# Designing a nanobody against a Clostridioides difficile enzyme

The target is an aminotransferase class I/II-fold pyridoxal phosphate-dependent enzyme from Clostridioides difficile.

Target sequence: MSQVQVIEFLKKYNLNEHIEKIRAEYKKRCLLMLDAMKKHFPEEAKYTEPDGGMFIWVELPESINVDDLLDKAIDAGVAYVSGESFFANNGPKNTMRLNYTTMSEEQIVKGVEILAEVIKKELNYACE

Starting nanobody, numbered sequentially along the chain: EVQLVESGGGLVQAGGSLRLSCVASGINISNRFLAWYRQPPGNERDWVATIMGGHPNYADSVKGRFTVSRDNAKNTLYLQMNSLEPEDTATYYCWDGNNNIWGQGTLVTVSS

The two are predicted to dock like this:
Amino acid sequence: MSQVQVIEFLKKYNLNEHIEKIRAEYKKRCLLMLDAMKKHFPEEAKYTEPDGGMFIWVELPESINVDDLLDKAIDAGVAYVSGESFFANNGPKNTMRLNYTTMSEEQIVKGVEILAEVIKKELNYACE
Amino acid sequence: EVQLVESGGGLVQAGGSLRLSCVASGINISNRFLAWYRQPPGNERDWVATIMGGHPNYADSVKGRFTVSRDNAKNTLYLQMNSLEPEDTATYYCWDGNNNIWGQGTLVTVSS
Repeated sequence: MSQVQVIEFLKKYNLNEHIEKIRAEYKKRCLLMLDAMKKHFPEEAKYTEPDGGMFIWVELPESINVDDLLDKAIDAGVAYVSGESFFANNGPKNTMRLNYTTMSEEQIVKGVEILAEVIKKELNYACE
Repeated sequence: EVQLVESGGGLVQAGGSLRLSCVASGINISNRFLAWYRQPPGNERDWVATIMGGHPNYADSVKGRFTVSRDNAKNTLYLQMNSLEPEDTATYYCWDGNNNIWGQGTLVTVSS
């Protein structure tokens, strides 16, 4: 491919503008998820607060195994990626990774509400 | 652009110590899920330590010998490695879990 052809391709697709639109949309979804988590997650659930990107991480108390919790979450209508899958055969069992980049705004808010209830039940909230 | 740059690797005798640094740019490390991994020669990349907030976790093989920490003012993640063993020989990588971005690695060689 000649240098002229490469320049014309880049002009035609406006790559930088497209990338910035994607980053802005992911930042919006990230903030929406964080706002919902602030409203609904129990205090025992700690989470990252990135200013964008693709993922949010959640850490539950060490007594909770998120692999065991996943079946309950799926039954309630939400899924996540267990953090242990990123640590090969030996790592924390109480972390999960949430992905908001493929969800509608309504799905993000509802999913966080459902996940919050699943977590609260596992924490054995007596007076919630 | 997000970049992670590891440094501090080198050759050290068994029983020795090294401190690795991972300088981040394009992100603020303070509210992120960060980790150190290592890849021994001829083997797969393996988890070493994580830190989220002020809470670190360690692989059993390094617990008590390695300490992960961060300095938010310098935007730097550290790995203090003490009582090094030949089995710790590997390329060490810094990882940002919120973007799934890796550094280029720094080589640690522990001689017997």

Every structure and binding outcome here is a prediction from a modelled interface, not a measurement.

## The CDR2 and CDR1 loops

Binder G54, in CDR2, has no steady target contact. What does G54D do?

Prediction: The swap is computed to be favorable, and this candidate becomes the parent sequence, the best design so far and the basis for further swaps. D54 also makes no steady contact, but binder D60 gains a hydrogen bond to target N90, so the effect may be indirect.

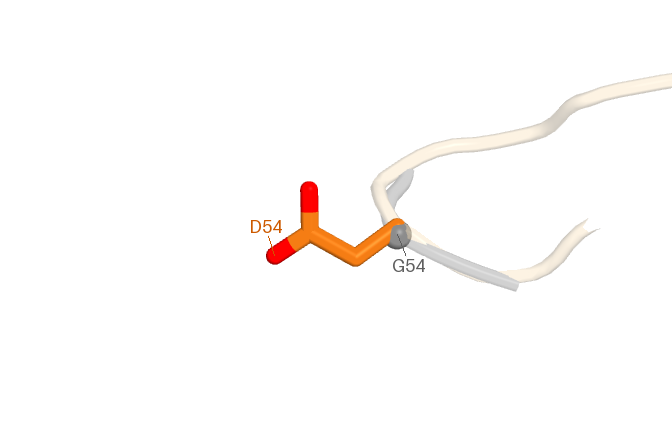
G54D, with no target residue near enough to draw; close-ups show old side chains in gray, new ones in orange and target residues in blue. Each close-up shows one of several predicted models, with close polar atoms joined by dashes; only those that persist from model to model count as bonds in the text.

Binder N31 pairs backbones with target E49, R32 forms a salt bridge with target D51, and N57 rests against target P92. How does N31I/R32T/N57Y compare?

Prediction: Predicted affinity falls sharply. I31 keeps the backbone bond and Y57 adds hydrogen bonds to target E59 and N94, but T32 only grazes target T48, and binder M52 loses target K46 and T48. The lost contacts may outweigh the new ones, though no single swap can be blamed.

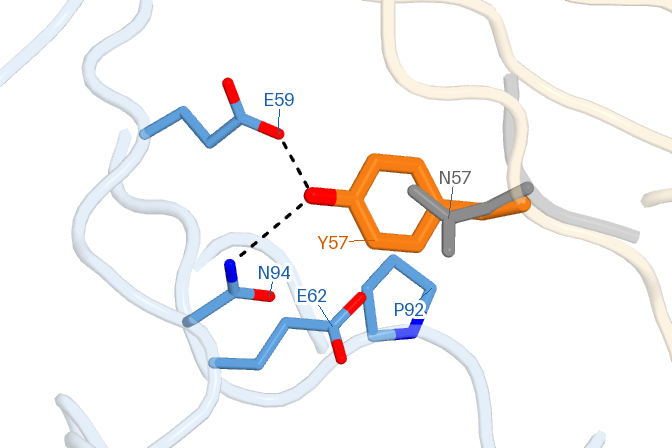
N57Y beside target E59, E62, P92 and N94.

## CDR3 and the aromatic patch

In CDR3, the backbone of G97 bonds to target W57. N98 hydrogen-bonds to target T48 and the backbones of M54 and F55, while lying against P50. What happens with N57R/G97L/N98D, which also replaces the binder's P92 contact?

Prediction: The candidate is computed to be strongly unfavorable, and its placement on the target is uncertain. Leucine may crowd a space that suits glycine, and aspartate lacks asparagine's hydrogen-bond-donating amide, but these effects cannot be separated.

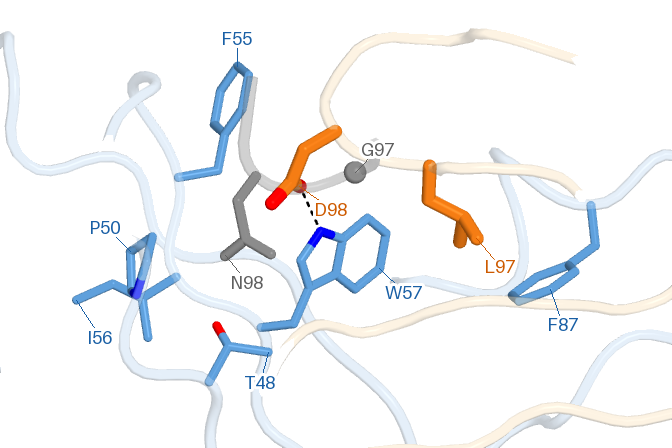
N98D and G97L near target T48, P50, F55, I56, W57 and F87.

Binder F33, in CDR1, sits against the target's aromatic W57 and F87. How does F33L fare?

Prediction: The modelled interface deteriorates greatly. L33 reaches W57 but not F87, and binder H55 no longer packs against target E59. In this parent sequence, the smaller side chain seems to leave the patch underfilled.

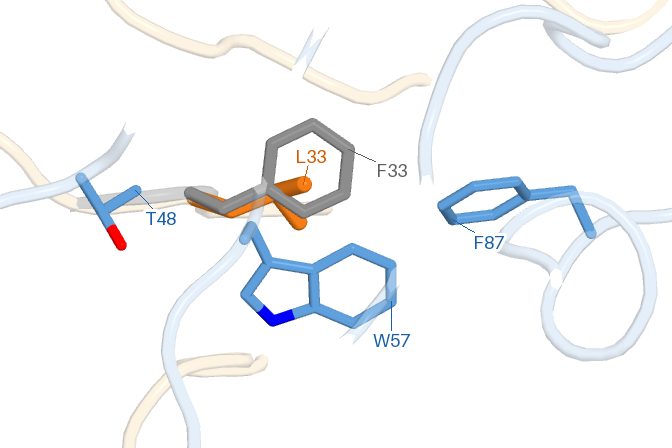
F33L with target T48, W57 and F87.

Binder N57 touches target P92 at the edge of CDR2. What is the effect of N57K?

Prediction: Predicted affinity is lower. K57 keeps P92, forms a salt bridge with target E59 and hydrogen-bonds to target N94, while binder H55 loses its packing on E59. The new bonds may not repay the cost of stripping water from a flexible lysine and holding it still.

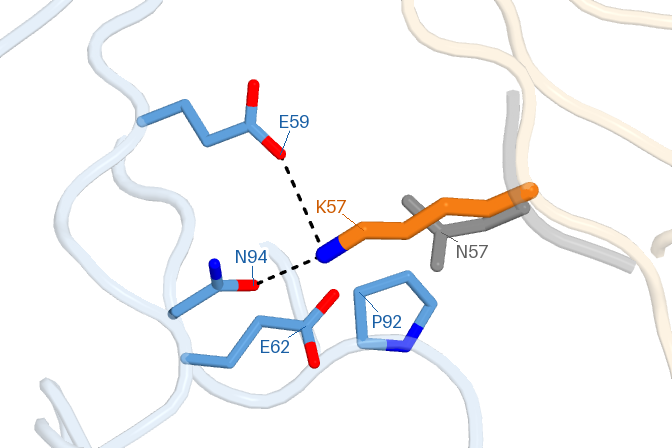
N57K near target E59, E62, P92 and N94.

Binder N98 bonds to target T48, M54 and F55. What follows from N98Y?

Prediction: This swap is predicted to be severely deleterious, and no reliable binding orientation emerges. A tyrosine ring probably cannot reproduce the close hydrogen bonds of a compact amide.

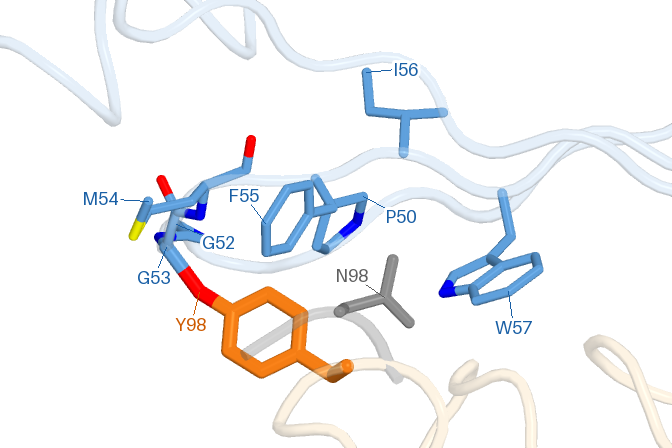
N98Y among target P50, G52, G53, M54, F55, I56 and W57.

In CDR2, T50 touches target F87, M52 lies across target K46 to T48 and W57 to E59, and H55 hydrogen-bonds to target E59. What does T50A/M52Y/H55R do?

Prediction: Predicted affinity drops steeply, and the complex cannot be modelled with confidence. A rigid ring may fit poorly where methionine bends along the target's surface, although either of the other swaps could contribute.

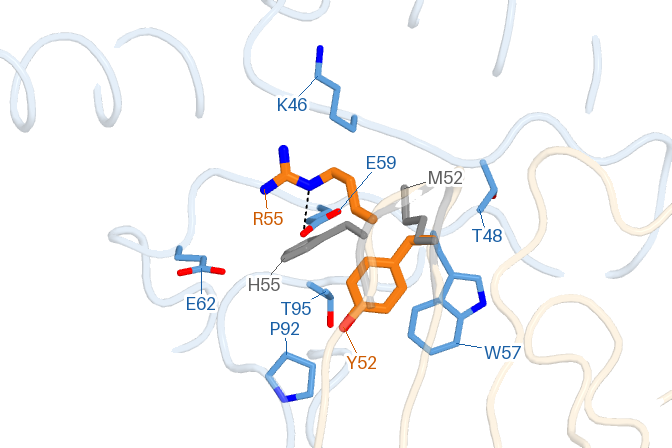
M52Y and H55R with target K46, T48, W57, E59, E62, P92 and T95.

Binder N28 brushes target D51, R32 pairs with that same aspartate, and F33 covers target W57 and F87. How does N28K/R32S/F33A compare?

Prediction: The combination is computed to be highly unfavorable, leaving no dependable arrangement of the two chains. Shortening positions 32 and 33 together plausibly removes much of CDR1's hold on the target.

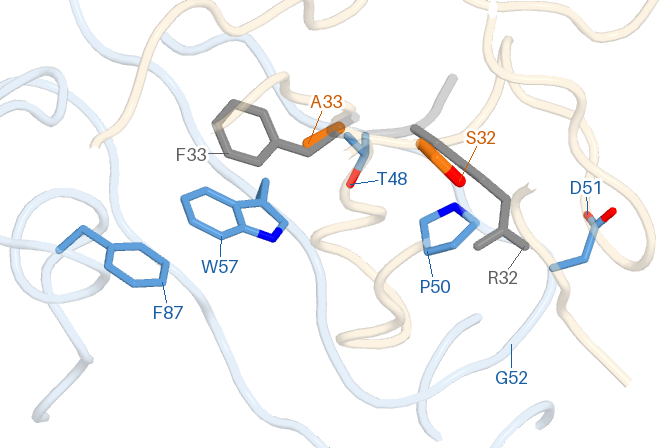
F33A and R32S near target T48, P50, D51, G52, W57 and F87.

## Around the target's T48 to M54 loop

Binder R32 makes a salt bridge with target D51. What happens with R32H?

Prediction: Predicted affinity rises, and H32 joins the parent sequence. The salt bridge gives way to packing against target P50, which may suit a flat ring well. Binder D46, W47 and W95 gain contacts with target N89, A88 and F87 respectively, although N98 loses its backbone bond to target M54.

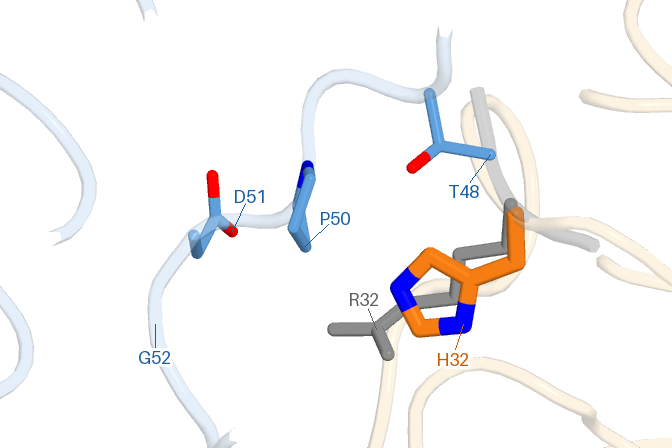
R32H beside target T48, P50, D51 and G52.

Binder N98 still hydrogen-bonds to target T48 and the F55 backbone. How does N98R fare?

Prediction: Predicted affinity is far lower, and the nanobody finds no convincing position. Arginine can donate hydrogen bonds, but it is probably too long to make them here, suggesting that size matters as well as polarity.

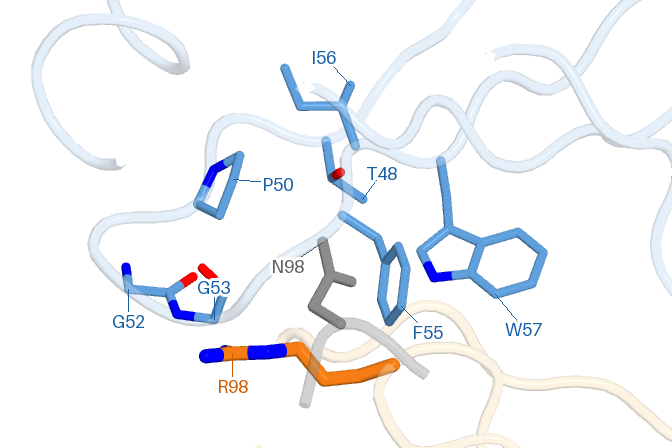
N98R among target T48, P50, G52, G53, F55, I56 and W57.

Binder N31 lies against target E49 and bonds to its backbone, while F33 contacts target W57 and F87. What is the effect of N31K/F33L?

Prediction: The modelled interface improves, and both swaps are carried forward. K31 adds a salt bridge to E49, and L33 now reaches both aromatic residues, although binder Y37 and D46 lose contacts with target F87 and N89. Since F33L alone fares poorly in the earlier parent sequence, leucine's fit seems to depend on its neighbours, now K31 and H32.

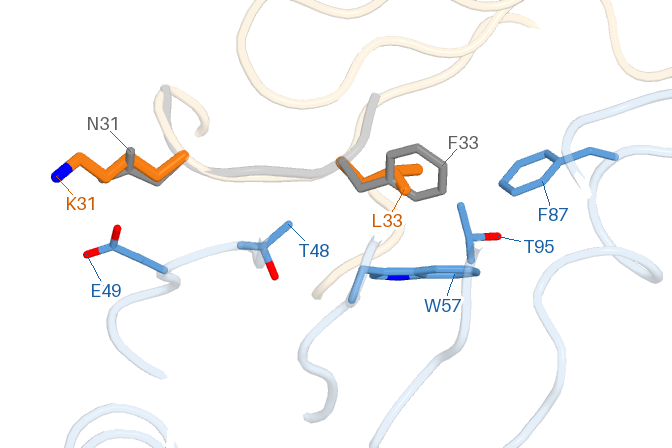
N31K and F33L with target T48, E49, W57, F87 and T95.

Binder N57 continues to rest on target P92. What does N57K do in this parent sequence?

Prediction: The swap is again predicted to be deleterious. K57 bonds to target E59 and N94 as before, this time with no loss elsewhere. The contacts do not explain the decline, so a new salt bridge is no guarantee of improvement.

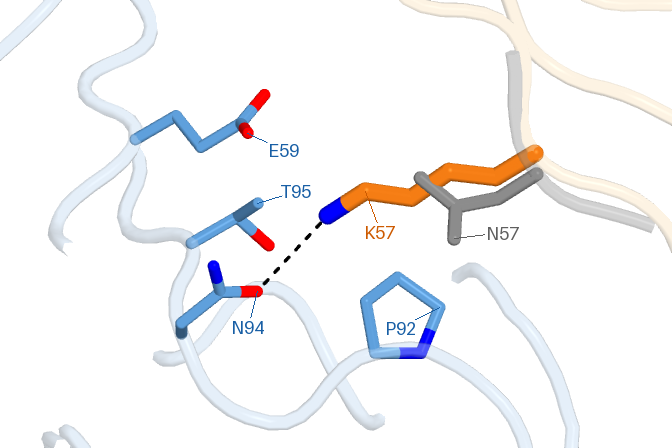
N57K near target E59, P92, N94 and T95.

Binder N28 has no steady contact, N99 skims target G52 to M54, and N100 skims target F55. How does N28I/N99S/N100D compare?

Prediction: The trio is predicted to be beneficial and enters the parent sequence. I28 packs against target D51 and bonds to it through the backbone, and H32 also hydrogen-bonds to D51. S99 and D100 remain peripheral, while K31 loses its salt bridge and packing with target E49. A closer fit around D51 is a plausible cause, but no swap is tested alone.

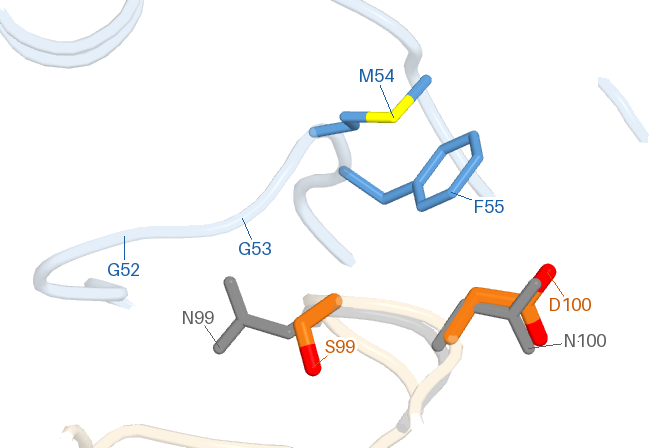
N99S and N100D beside target G52, G53, M54 and F55.

## The central strands and their flanking loops

Binder W95, at the base of CDR3, lies against target W57 and F86. What follows from W95H?

Prediction: Predicted affinity falls a long way. H95 holds no steady contact, and new contacts from binder W47 to target N90 and binder N57 to target E59 do not compensate. The smaller, more polar ring likely cannot span this hydrophobic patch.

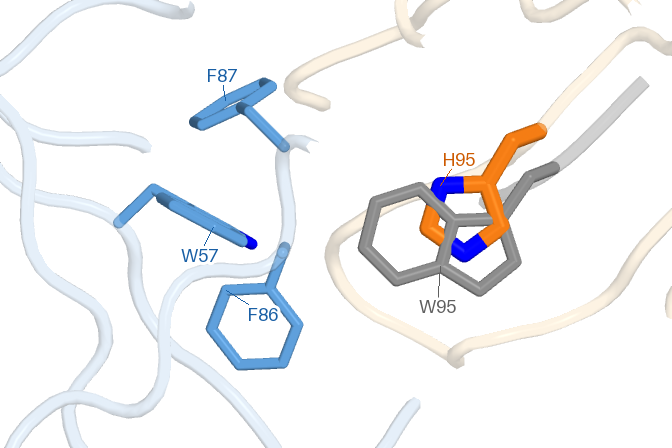
W95H with target W57, F86 and F87.

Binder K31 now holds target E49 only through a backbone bond. What does the reversion K31N do?

Prediction: It is predicted to be neutral, and the parent sequence keeps K31. N31 retains the bond and packs against E49, binder I27 gains target D51 and G52, and H32 shifts its bond to the D51 backbone. With the salt bridge already gone, the side chain at 31 appears to matter little.

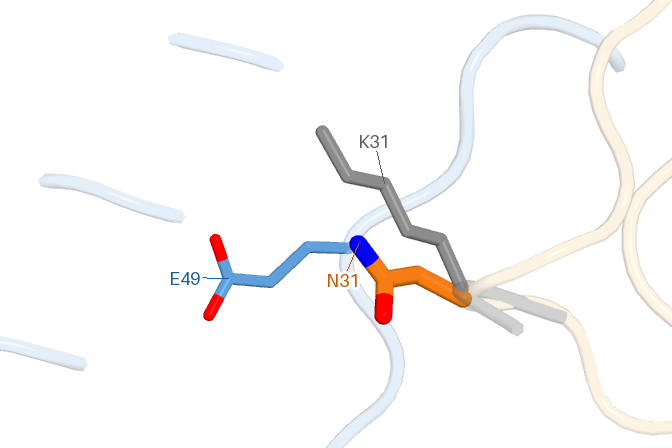
K31N beside target E49.

Binder M52 spans target K46 to T48, W57 and E59, H55 bonds to target E59, and N98 bonds to target T48, M54 and F55. How does M52K/H55K/N98L fare?

Prediction: The modelled interface deteriorates drastically, with no trustworthy pose. Leucine cannot make N98's side-chain hydrogen bonds, and K52 would put a charge on a largely nonpolar contact. Any of the three swaps may contribute.

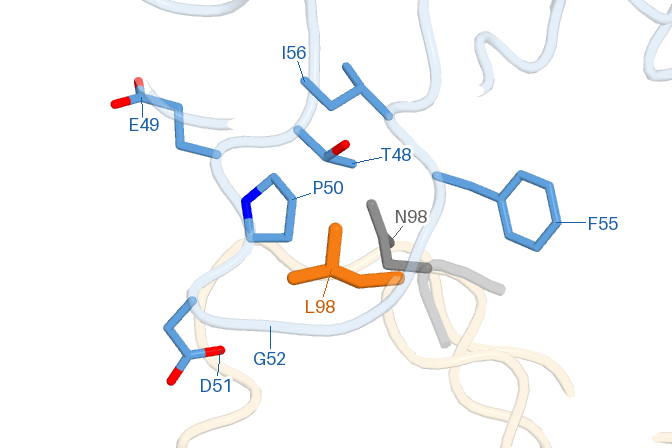
N98L, laid onto the earlier design's pose, near target T48, E49, P50, D51, G52, F55 and I56.

Binder K31 bonds to the backbone of target E49, L33 touches target W57 and F87, and N57 touches target P92. What happens with K31N/L33Y/N57R?

Prediction: The candidate is computed to be unfavorable. Y33 keeps both aromatic contacts, and R57 adds a salt bridge to target E62 and a hydrogen bond to target N94, but binder M52 loses target W57. Because K31N alone makes little difference, the cost probably comes from Y33, R57 or both.

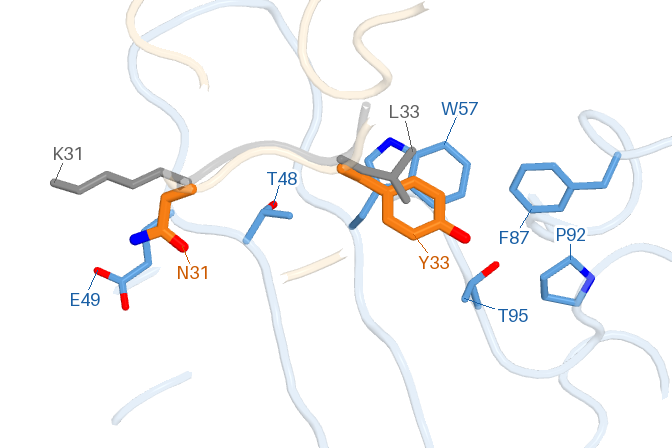
L33Y and K31N with target T48, E49, W57, F87, P92 and T95.

Binder T50 contacts target F87, and N98 sits against target T48 and P50 amid its hydrogen bonds. What is the effect of T50I/N98F?

Prediction: Predicted affinity is much lower, and the binding geometry is left unresolved. Loss of the amide at 98 is the likely cause, given the single swaps there, so T50I itself cannot be judged.

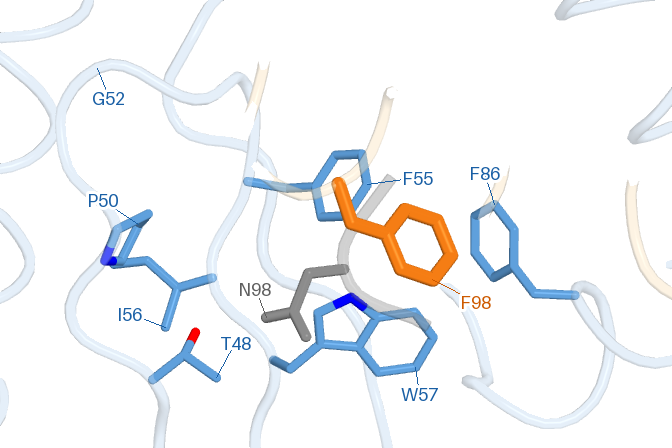
N98F among target T48, P50, G52, F55, I56, W57 and F86.

Binder L33 meets target W57 and F87, H55 bonds to target E59, and D100 lightly touches target F55. How does L33Y/H55N/D100N compare?

Prediction: Predicted affinity falls. All three new residues keep the same partners, so the contacts offer no explanation. Both candidates carrying Y33 trail the parent sequence, but each has other swaps too.

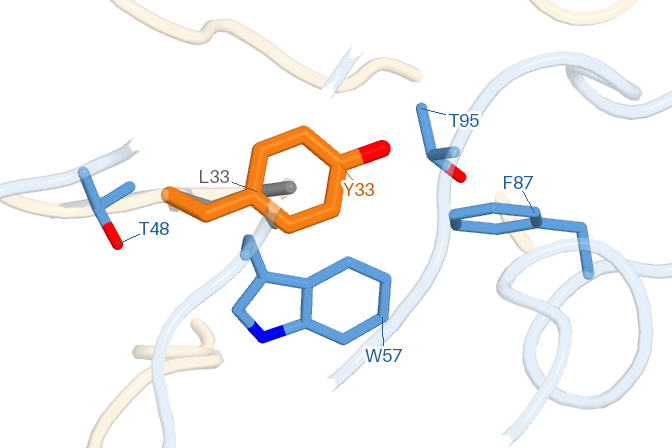
L33Y near target T48, W57, F87 and T95.

## What the target wants from a binder

The best design overall carries N28I/N31K/R32H/F33L/G54D/N99S/N100D. Its predicted affinity is far higher than that of the starting nanobody, and its interface is modelled with confidence.

Final sequence: EVQLVESGGGLVQAGGSLRLSCVASGIIISKHLLAWYRQPPGNERDWVATIMGDHPNYADSVKGRFTVSRDNAKNTLYLQMNSLEPEDTATYYCWDGNSDIWGQGTLVTVSS

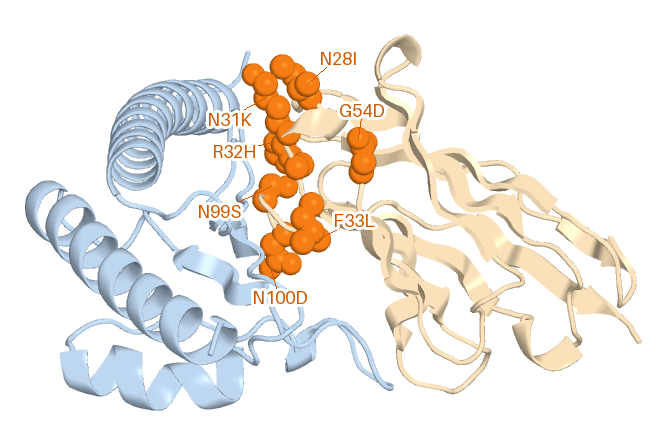
The whole final complex, with the target in pale blue, the binder in pale orange and side chains that differ from the start as orange spheres.

The predictions favor a compact amide at binder position 98, bonding to target T48 and the neighbouring backbone. Every candidate that replaces N98 loses a reliable pose. They also favor hydrophobic cover for target W57, F86 and F87, with a large tryptophan at binder 95 and leucine or phenylalanine at 33, depending on its neighbours.

Along the target's E49 to D51 stretch, the predictions favor histidine at binder 32 and accept lysine or asparagine at 31, where the backbone makes the lasting bond. I28 adds contact with target D51, and D54 appears to help indirectly. Binder T50, M52, H55 and G97 are sensible to retain, though they are changed only in combinations, and framework Y37, W47 and D60 meet the target's F86 to P92 segment.

The swaps to avoid are bulky residues at binder 98, a smaller polar ring at 95, and lysine at 57, where asparagine is preferred despite making fewer bonds. In these models, close fit and well-placed hydrogen bonds count for more than extra salt bridges.